Client: How does a binder cover a greasy patch ringed with charges? This site on PhnH, from the bacterial phosphonate C-P lyase system, sets leucines and aromatic rings among mostly acidic neighbours.

The target is: MLTTPVADAAETRANATYEAILWAFSRPGMPRRMPHSGEAGVIEALIDRECAVHAADPLLIPPLLQAGARLVEPEAADHVFAGRLTDPALLGRCRAGSALYPDDGATLVIRARFGQGAGVRFVGPGVDGGVKLRIGDLPEGFWRDRARCVRYPAGVDILFLDGEGLIGLPRSTTVEVM

The starting design, a 78-residue minibinder, is: MKYPKDFENMTKKELIKLLKKLLDEVDVNDIEDEQIKSLVEALKELKKQRPDGGNFPLSEDFLKDFSKKLIKIIEEKQ

Predicted structure:
Amino acid sequence: MLTTPVADAAETRANATYEAILWAFSRPGMPRRMPHSGEAGVIEALIDRECAVHAADPLLIPPLLQAGARLVEPEAADHVFAGRLTDPALLGRCRAGSALYPDDGATLVIRARFGQGAGVRFVGPGVDGGVKLRIGDLPEGFWRDRARCVRYPAGVDILFLDGEGLIGLPRSTTVEVM
Amino acid sequence: MKYPKDFENMTKKELIKLLKKLLDEVDVNDIEDEQIKSLVEALKELKKQRPDGGNFPLSEDFLKDFSKKLIKIIEEKQ
């Protein structure tokens, strides 16, 4: 049960979203739940004034501007909001950072459908013995394209959204298509 | 054991470095707020998963505000 006063409701919500995102990346493939559905919660948690952001879905531009984001091309963005990913080339345009500056790599936020699509297995840190799952509404060849874009410690971190649900795919996770 | 009092001139990279230091220094038992405690635990686990660095998916506002909360907790228990 929340102990937060009514005046702190927005802070409590944002902190819950932060926690969900952090655990989604710490335990890849394990679903987490946000207090709010969709990109709005992620924007509230991650985006502040002057964040460099790309919105591939134009419907996300107004809420990103309202949060104070600076809209840029994918190659310059810290956060890329794909909405539903239709163009797989977007993934390769995201900034991956480098071995010297791996924290320059972008976070890519994709709206997807959990429990559908090809079976995959996530393997790596935080994934004991591997996690089998399905993430649908992704373009054909997505997992192949992602594998080509990650050269650890450089790479793109991916946050998949389905309603209130979150699944994290950090650059350190290997994805095996089954 | 001195911490910055004004974060306005710190870069995001400097704020992340500060947060990582604070996570090592804070005693979880000194944290009364359960949500802050849960966030500290989540942040420590992410730090463990990324020993080579990598992106902490945190806004600059969060970095400043949360670091201030942790500093207060650490200083009040000294």
């Amino acid at each position: 049960m929340l102990t937060t006063p009514v005046a702190d409701a927005a802070e409590t919500r944002a902190n819950a979203t932060y926690e969900a995102i952090l655990w989604a990346f710490s335990r890849p493939g394990m679903p987490r739940r946000m207090p709010h559905s969709g990109e709005a919660g992620v924007i509230e948690a991650l985006i502040d004034r002057e964040c460099a952001v790309h919105a591939a879905d134009p419907l996300l531009i107004p809420p990103l501007l309202q949060a104070g984001a600076r809209l840029v091309e994918p190659e310059a963005a810290d956060h890329v909001f794909a909405g539903r990913l239709t163009d797989p080339a977007l993934l390769g345009r995201c900034r991956a950072g480098s071995a010297l500056y791996p924290d320059d790599g972008a976070t890519l936020v994709i709206r997807a459908r959990f429990g559908q699509g090809a079976g995959v297995r996530f393997v790596g840190p935080g994934v004991d013995g591997g996690v089998k799952l399905r993430i649908g509404d992704l373009p054909e060849g997505f997992w192949r394209d992602r594998a080509r874009c990650v050269r650890y410690p450089a790479g793109v971190d991916i946050l998949f959204l389905d309603g209130e649900g979150l699944i994290g795919l950090p650059r350190s996770t290997t994805v095996e298509v089954m | 054991m001195k911490y910055p009092k004004d974060f306005e001139n710190m870069t995001k990279k400097e704020l992340i470095k500060l947060l990582k230091k604070l996570l090592d220094e804070v005693d979880v038992n000194d944290i009364e707020d359960e949500q802050i405690k849960s966030l500290v635990e989540a942040l420590k686990e992410l730090k463990k998963q990324r020993p080579d660095g990598g992106n902490f998916p945190l806004s600059e506002d969060f970095l400043k505000d949360f670091s201030k909360k942790l500093i207060k907790i650490i200083e009040e228990k000294q």

Consultant: It has to fit the nonpolar surface while leaving each charge either a partner or access to water. The structures here, and every verdict on whether binding rises, falls or holds, are computed rather than measured. Each round is compared with the parent, the best design so far.

Client: The first round changes binder lysine 13 to glutamine and serine 59 to alanine. What happens?

Consultant: Lys13 forms salt bridges with target Asp103 and Asp104, while Ser59 hydrogen-bonds to target Tyr18 and rests against Leu46 and Asp48. Computed binding goes down, and no reliable bound arrangement emerges. Losing either the charge or the hydroxyl could be responsible.

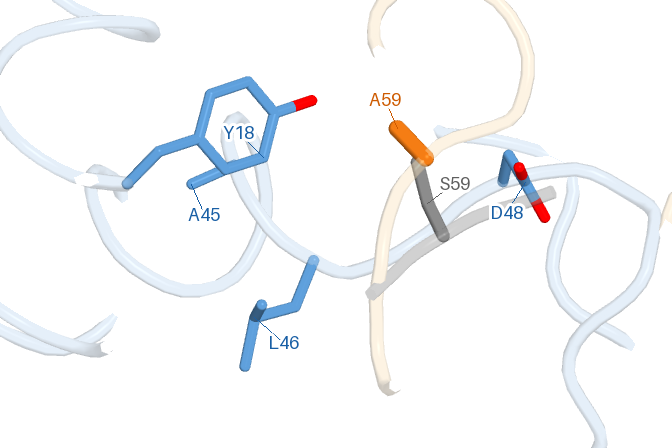
Serine 59 to alanine, with the old side chain gray, the new one orange, and target Tyr18, Ala45, Leu46 and Asp48 blue. Dashes in these pictures mark polar contacts in a single prediction; a bond that most other predictions lack is treated as absent in the text.

Client: What about glutamine 49 to glutamate, in the binder's second helix?

Consultant: Gln49 lies against target Ser26 and Pro125 and hydrogen-bonds to the backbone of Gly126. The variant ranks about level, so the parent stays. The binder sits differently, however, and Glu49 has no lasting partner, so a similar rank need not mean a similar interface.

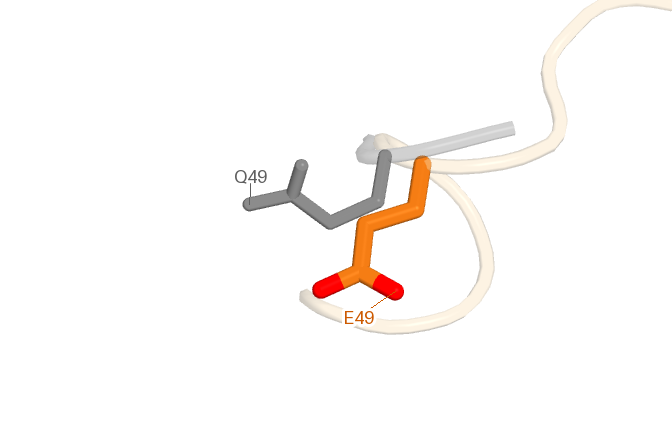
Glutamine 49 to glutamate, with the old binder overlaid on the new pose and no target residue near enough to draw.

Client: And leucine 58 to phenylalanine with glutamate 60 to aspartate?

Consultant: Leu58, in the binder's loop, contacts target Tyr18, and the backbone of Glu60, in the third helix, hydrogen-bonds to target Asp48. This pair is predicted to bind more weakly, with no dependable placement. The ring may be too bulky, though the shorter acid could also contribute.

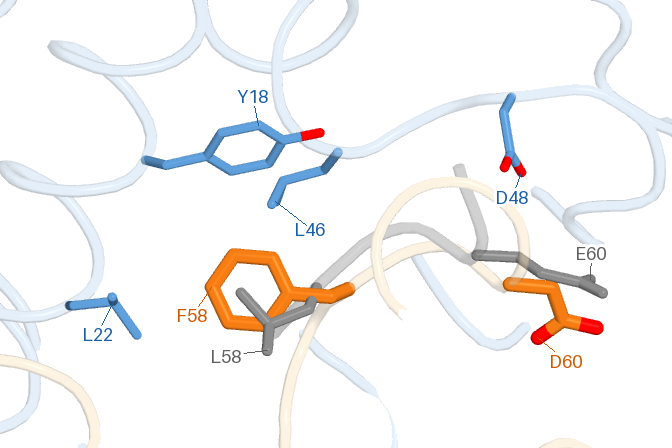
Leucine 58 to phenylalanine and glutamate 60 to aspartate, with target Tyr18, Leu22, Leu46 and Asp48.

Client: What does glycine 54 to glutamate do?

Consultant: This loop glycine only grazes target Pro102, Asp103 and Arg171. Computed binding is essentially unchanged, and the parent is kept. The binder adopts another pose, in which the new acid finds no consistent contact.

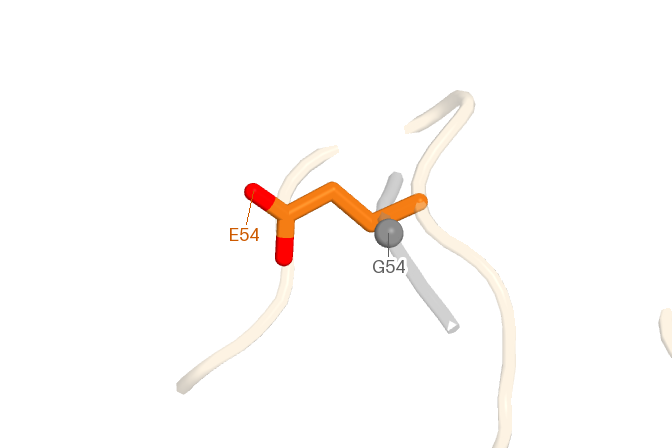
Glycine 54 to glutamate, with the old binder overlaid on the new pose and no target residue within drawing range.

Client: And alanine 42 to glycine?

Consultant: Ala42, in the second helix, nestles against target Leu22 and Trp23. The rank holds about steady, so alanine stays. The Gly42 backbone hydrogen-bonds to target Ser26, and binder Ser38 gains hydrogen bonds to target Glu19 and Trp23. These may offset the lost methyl group and a new close approach between two acids, binder Glu60 and target Asp48.

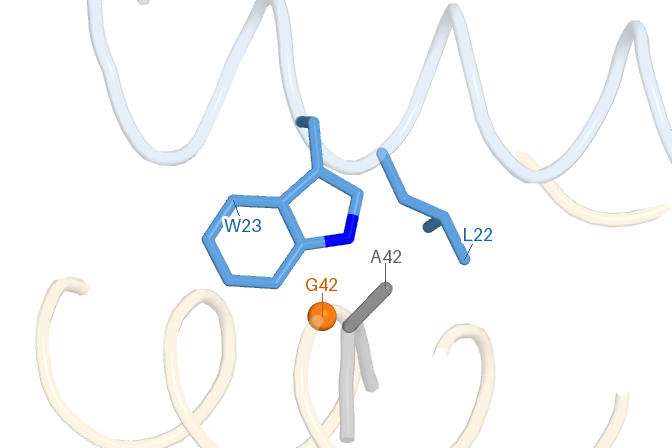
Alanine 42 to glycine, with target Leu22 and Trp23.

Client: How do lysine 13 to arginine and arginine 50 to glycine fare together?

Consultant: Lys13 pairs with target Asp103 and Asp104, and the loop's Arg50 with target Asp157. The variant is expected to be a weaker binder, and its position is uncertain. Since position 13 stays positive, the lost Arg50 salt bridge is a natural suspect, but neither change is tested alone.

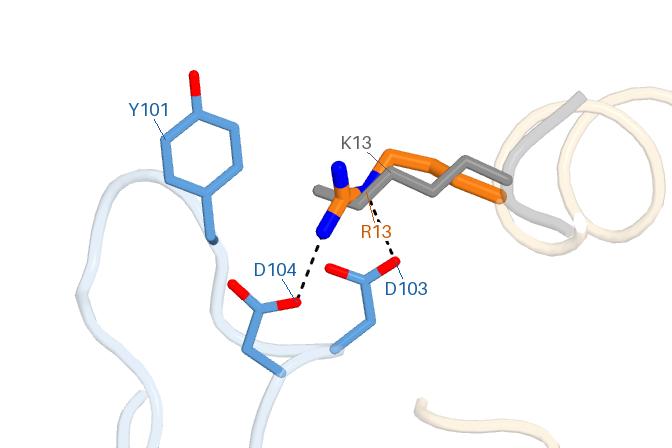
Lysine 13 to arginine, with target Tyr101, Asp103 and Asp104.

Client: What about lysine 69 to glutamate?

Consultant: Lys69, in the third helix, makes a salt bridge with target Glu11. The design ranks lower and has no convincing pose. Reversing the charge probably turns an attraction into a repulsion.

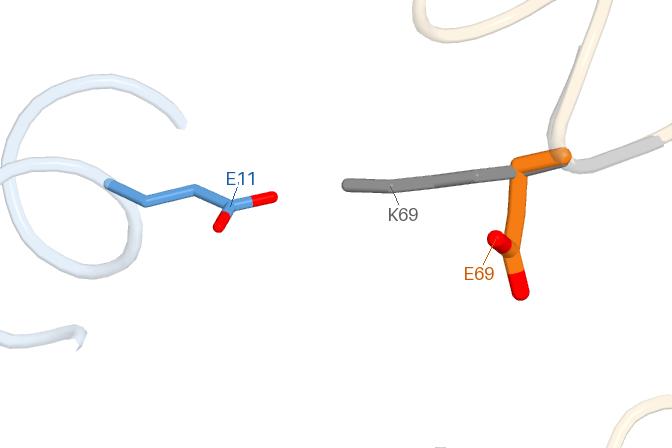
Lysine 69 to glutamate, overlaid on the parent's pose, with target Glu11.

Client: And leucine 39 to phenylalanine?

Consultant: Leu39, in the second helix, sits against target Asn15, Tyr18 and Glu19. Computed binding goes down, and the complex is poorly defined. A broad, rigid ring may fit badly against that target helix.

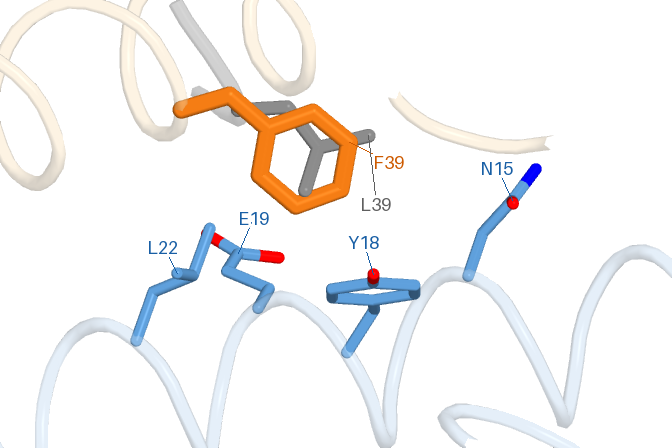
Leucine 39 to phenylalanine, with target Asn15, Tyr18, Glu19 and Leu22.

Client: What follows from arginine 50 to phenylalanine with glycine 54 to leucine?

Consultant: Arg50 pairs with target Asp157, while Gly54 skims Pro102, Asp103 and Arg171 on the target. The variant is predicted to bind more weakly, without a trustworthy pose. Phenylalanine cannot replace the salt bridge, and leucine might crowd the loop; either could matter.

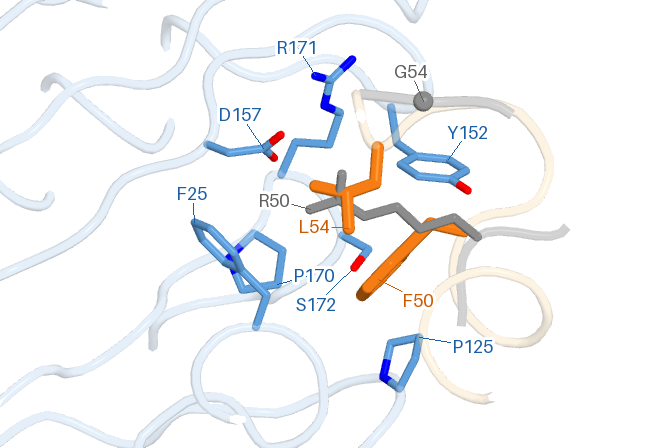
Arginine 50 to phenylalanine and glycine 54 to leucine, with target Phe25, Pro125, Tyr152, Asp157, Pro170, Arg171 and Ser172.

Client: How about glutamine 49 to aspartate?

Consultant: Gln49 reaches the backbone of target Gly126, alongside Ser26 and Pro125. This change ranks lower and leaves the placement unresolved. Glutamate is tolerated here, so charge alone seems an insufficient explanation; aspartate's shorter reach or poorer fit to helices may count.

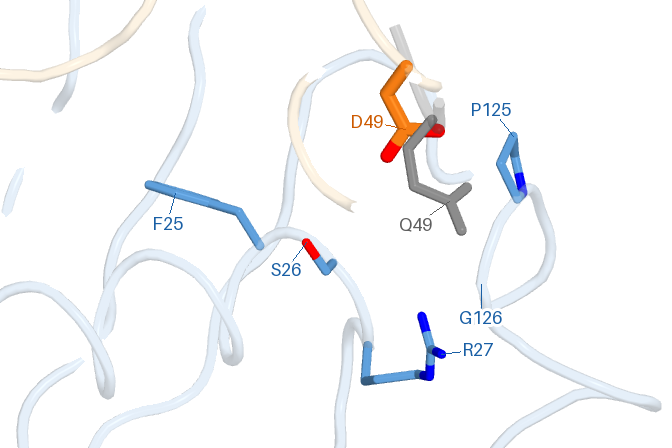
Glutamine 49 to aspartate, overlaid on the parent's pose, with target Phe25, Ser26, Arg27, Pro125 and Gly126.

Client: And glutamine 49 to glutamate combined with arginine 50 to tyrosine?

Consultant: The old residues supply the hydrogen bond to target Gly126 and the salt bridge to target Asp157. Computed binding goes down, with no reliable contacts to inspect. Because Glu49 alone is roughly neutral, replacing Arg50 is the likelier cause.

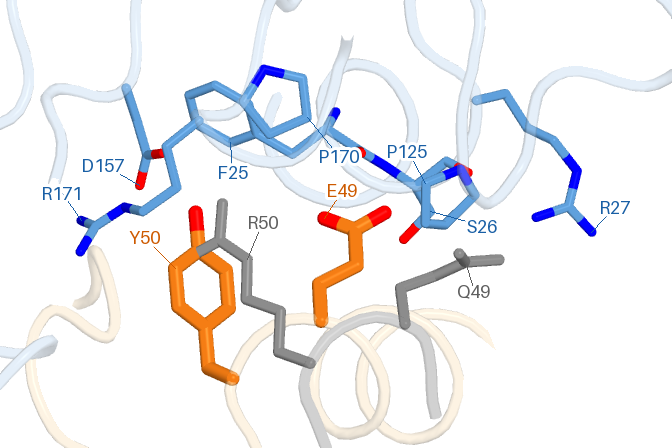
Glutamine 49 to glutamate and arginine 50 to tyrosine, overlaid on the parent's pose, with target residues including Ser26, Pro125 and Asp157.

Client: What about glycine 54 to serine with leucine 58 to isoleucine?

Consultant: Gly54 brushes target Pro102, Asp103 and Arg171, and Leu58 leans on target Tyr18. This design ranks far higher and becomes the parent, carrying both changes forward. Ser54 still only brushes Pro102 and Asp103, Ile58 still meets Tyr18, and binder Asn55 loses its hydrogen bond to the backbone of target Gly105. These contacts don't explain the gain. Either change might steady the loop, but neither can be credited separately.

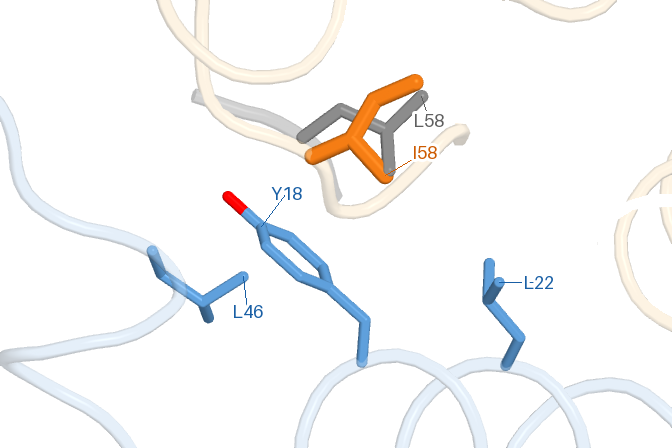
Leucine 58 to isoleucine, with target Tyr18, Leu22 and Leu46.

Client: On that parent, what do glutamate 41 to glutamine and alanine 42 to leucine do?

Consultant: Glu41 hardly reaches target Trp23, while Ala42 fits against target Leu22 and Trp23. The variant is expected to be a weaker binder. Gln41 has no stable contact, and Leu42 touches target Glu19, Leu22 and Trp23. Binder Glu60 gains contact with target Glu50, but binder Glu45 loses its packing against target Trp23 and Arg27, and binder Leu46 trades its backbone hydrogen bond to target Ser26 for packing. The larger residue at 42 may wedge the helices out of alignment.

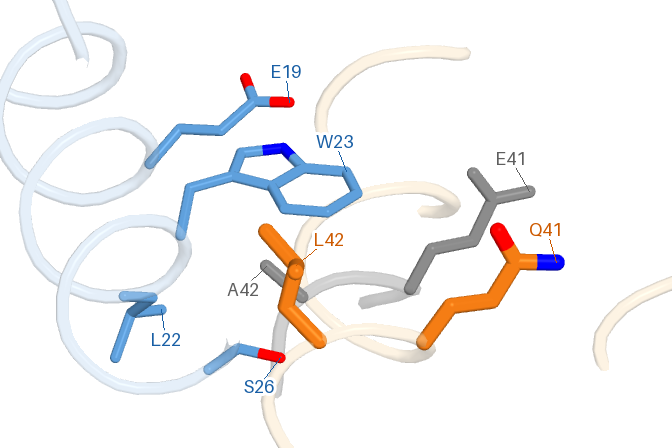
Glutamate 41 to glutamine and alanine 42 to leucine, with target Glu19, Leu22, Trp23 and Ser26.

Client: And lysine 13 to asparagine with glutamate 41 to methionine?

Consultant: In this parent, Lys13 pairs with target Asp103, and Glu41 just grazes target Trp23. Computed binding goes down sharply, and no clear pose remains. Every variant replacing Lys13 ranks lower, which suggests the lysine matters, although each carries another change too.

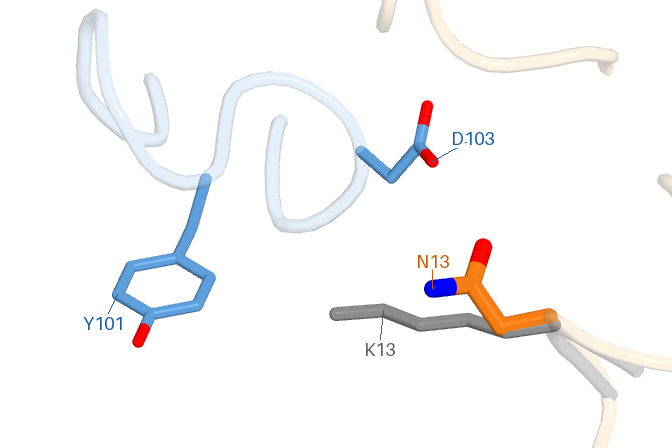
Lysine 13 to asparagine, with target Tyr101 and Asp103.

Client: How about alanine 42 to tryptophan with glutamate 45 to arginine?

Consultant: Ala42 contacts target Leu22 and Trp23. Glu45 lies along target Trp23, Ser26 and Arg27, forming a salt bridge with that arginine. The pair is predicted to bind far more weakly and cannot be placed with confidence. Tryptophan probably overfills a tight space, and Arg45 would face another positive charge, but their effects cannot be separated.

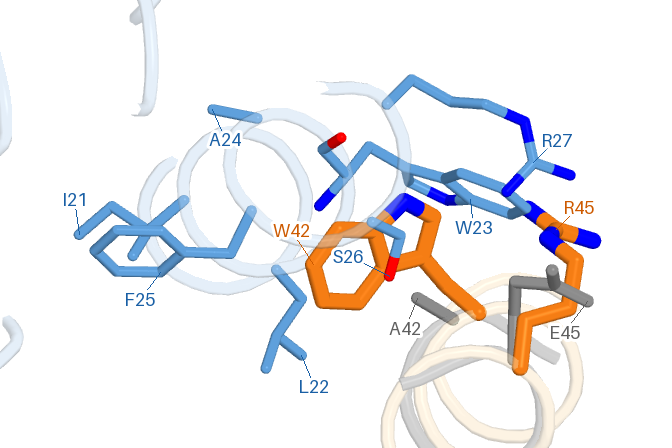
Alanine 42 to tryptophan and glutamate 45 to arginine, overlaid on the parent's pose, with target Ile21 through Arg27.

Client: What does leucine 39 to methionine do?

Consultant: Leu39 rests against target Asn15, Tyr18 and Glu19. Computed binding goes up by a large margin, and this becomes the parent. Met39 contacts target Glu19 and Leu22, while target Trp23 gains hydrogen bonds from binder Ser38 and packing from binder Glu41. Binder Gln35 lets go of target Thr12, and binder Glu45 of Trp23. Flexible, unbranched methionine may let the helix settle in a way that leucine and phenylalanine do not, though the phenylalanine result comes from a different parent.

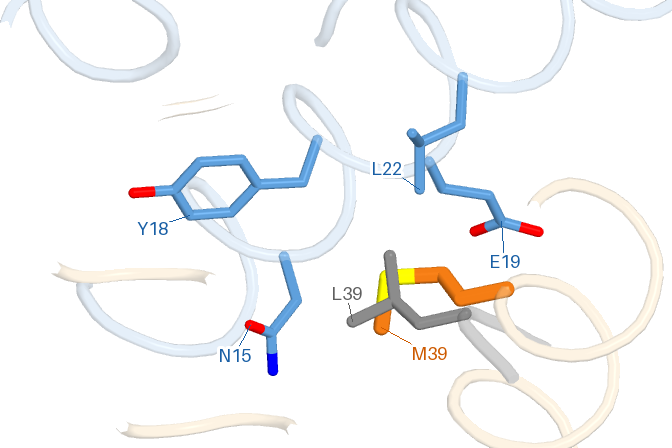
Leucine 39 to methionine, with target Asn15, Tyr18, Glu19 and Leu22.

Client: Which design is best overall?

Consultant: The one combining leucine 39 to methionine, glycine 54 to serine and leucine 58 to isoleucine. It is predicted to bind far more tightly than the start, with a confidently modelled interface.

Its sequence is: MKYPKDFENMTKKELIKLLKKLLDEVDVNDIEDEQIKSMVEALKELKKQRPDGSNFPISEDFLKDFSKKLIKIIEEKQ

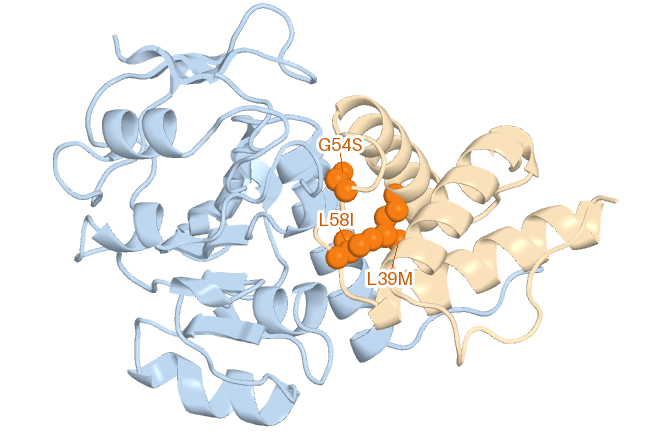
The whole final complex, with the target pale blue, the binder pale orange and the side chains that differ from the start as orange spheres.

Client: So what does this target want from a binder?

Consultant: The predictions favor close nonpolar packing around target Leu22, supplied by binder Met39, Ala42, Leu43, Leu46, Ile58 and Phe62. Binder Phe62 also covers target Tyr18, and binder Pro57 meets target Phe25. They favor a flexible hydrophobic chain at 39, apparently a small residue at 42, and Ser54 with Ile58 as a pair.

Around that core, they favor complementary charges: binder Lys12 with target Asp48, Lys13 with target Asp103, Arg50 with target Asp157, and Glu45 with target Arg27. Neutral polar side chains add hydrogen bonds, from binder Ser38 to target Glu19 and Trp23, and from binder Gln49 to the backbone of target Ser26.

Single changes argue against phenylalanine at binder position 39, aspartate at 49 and glutamate at 69, although Lys69 is not among the final contacts. Paired changes argue, less directly, against bulk at 42, an aromatic ring at 58, a positive charge at 45, and giving up Lys13 or Arg50.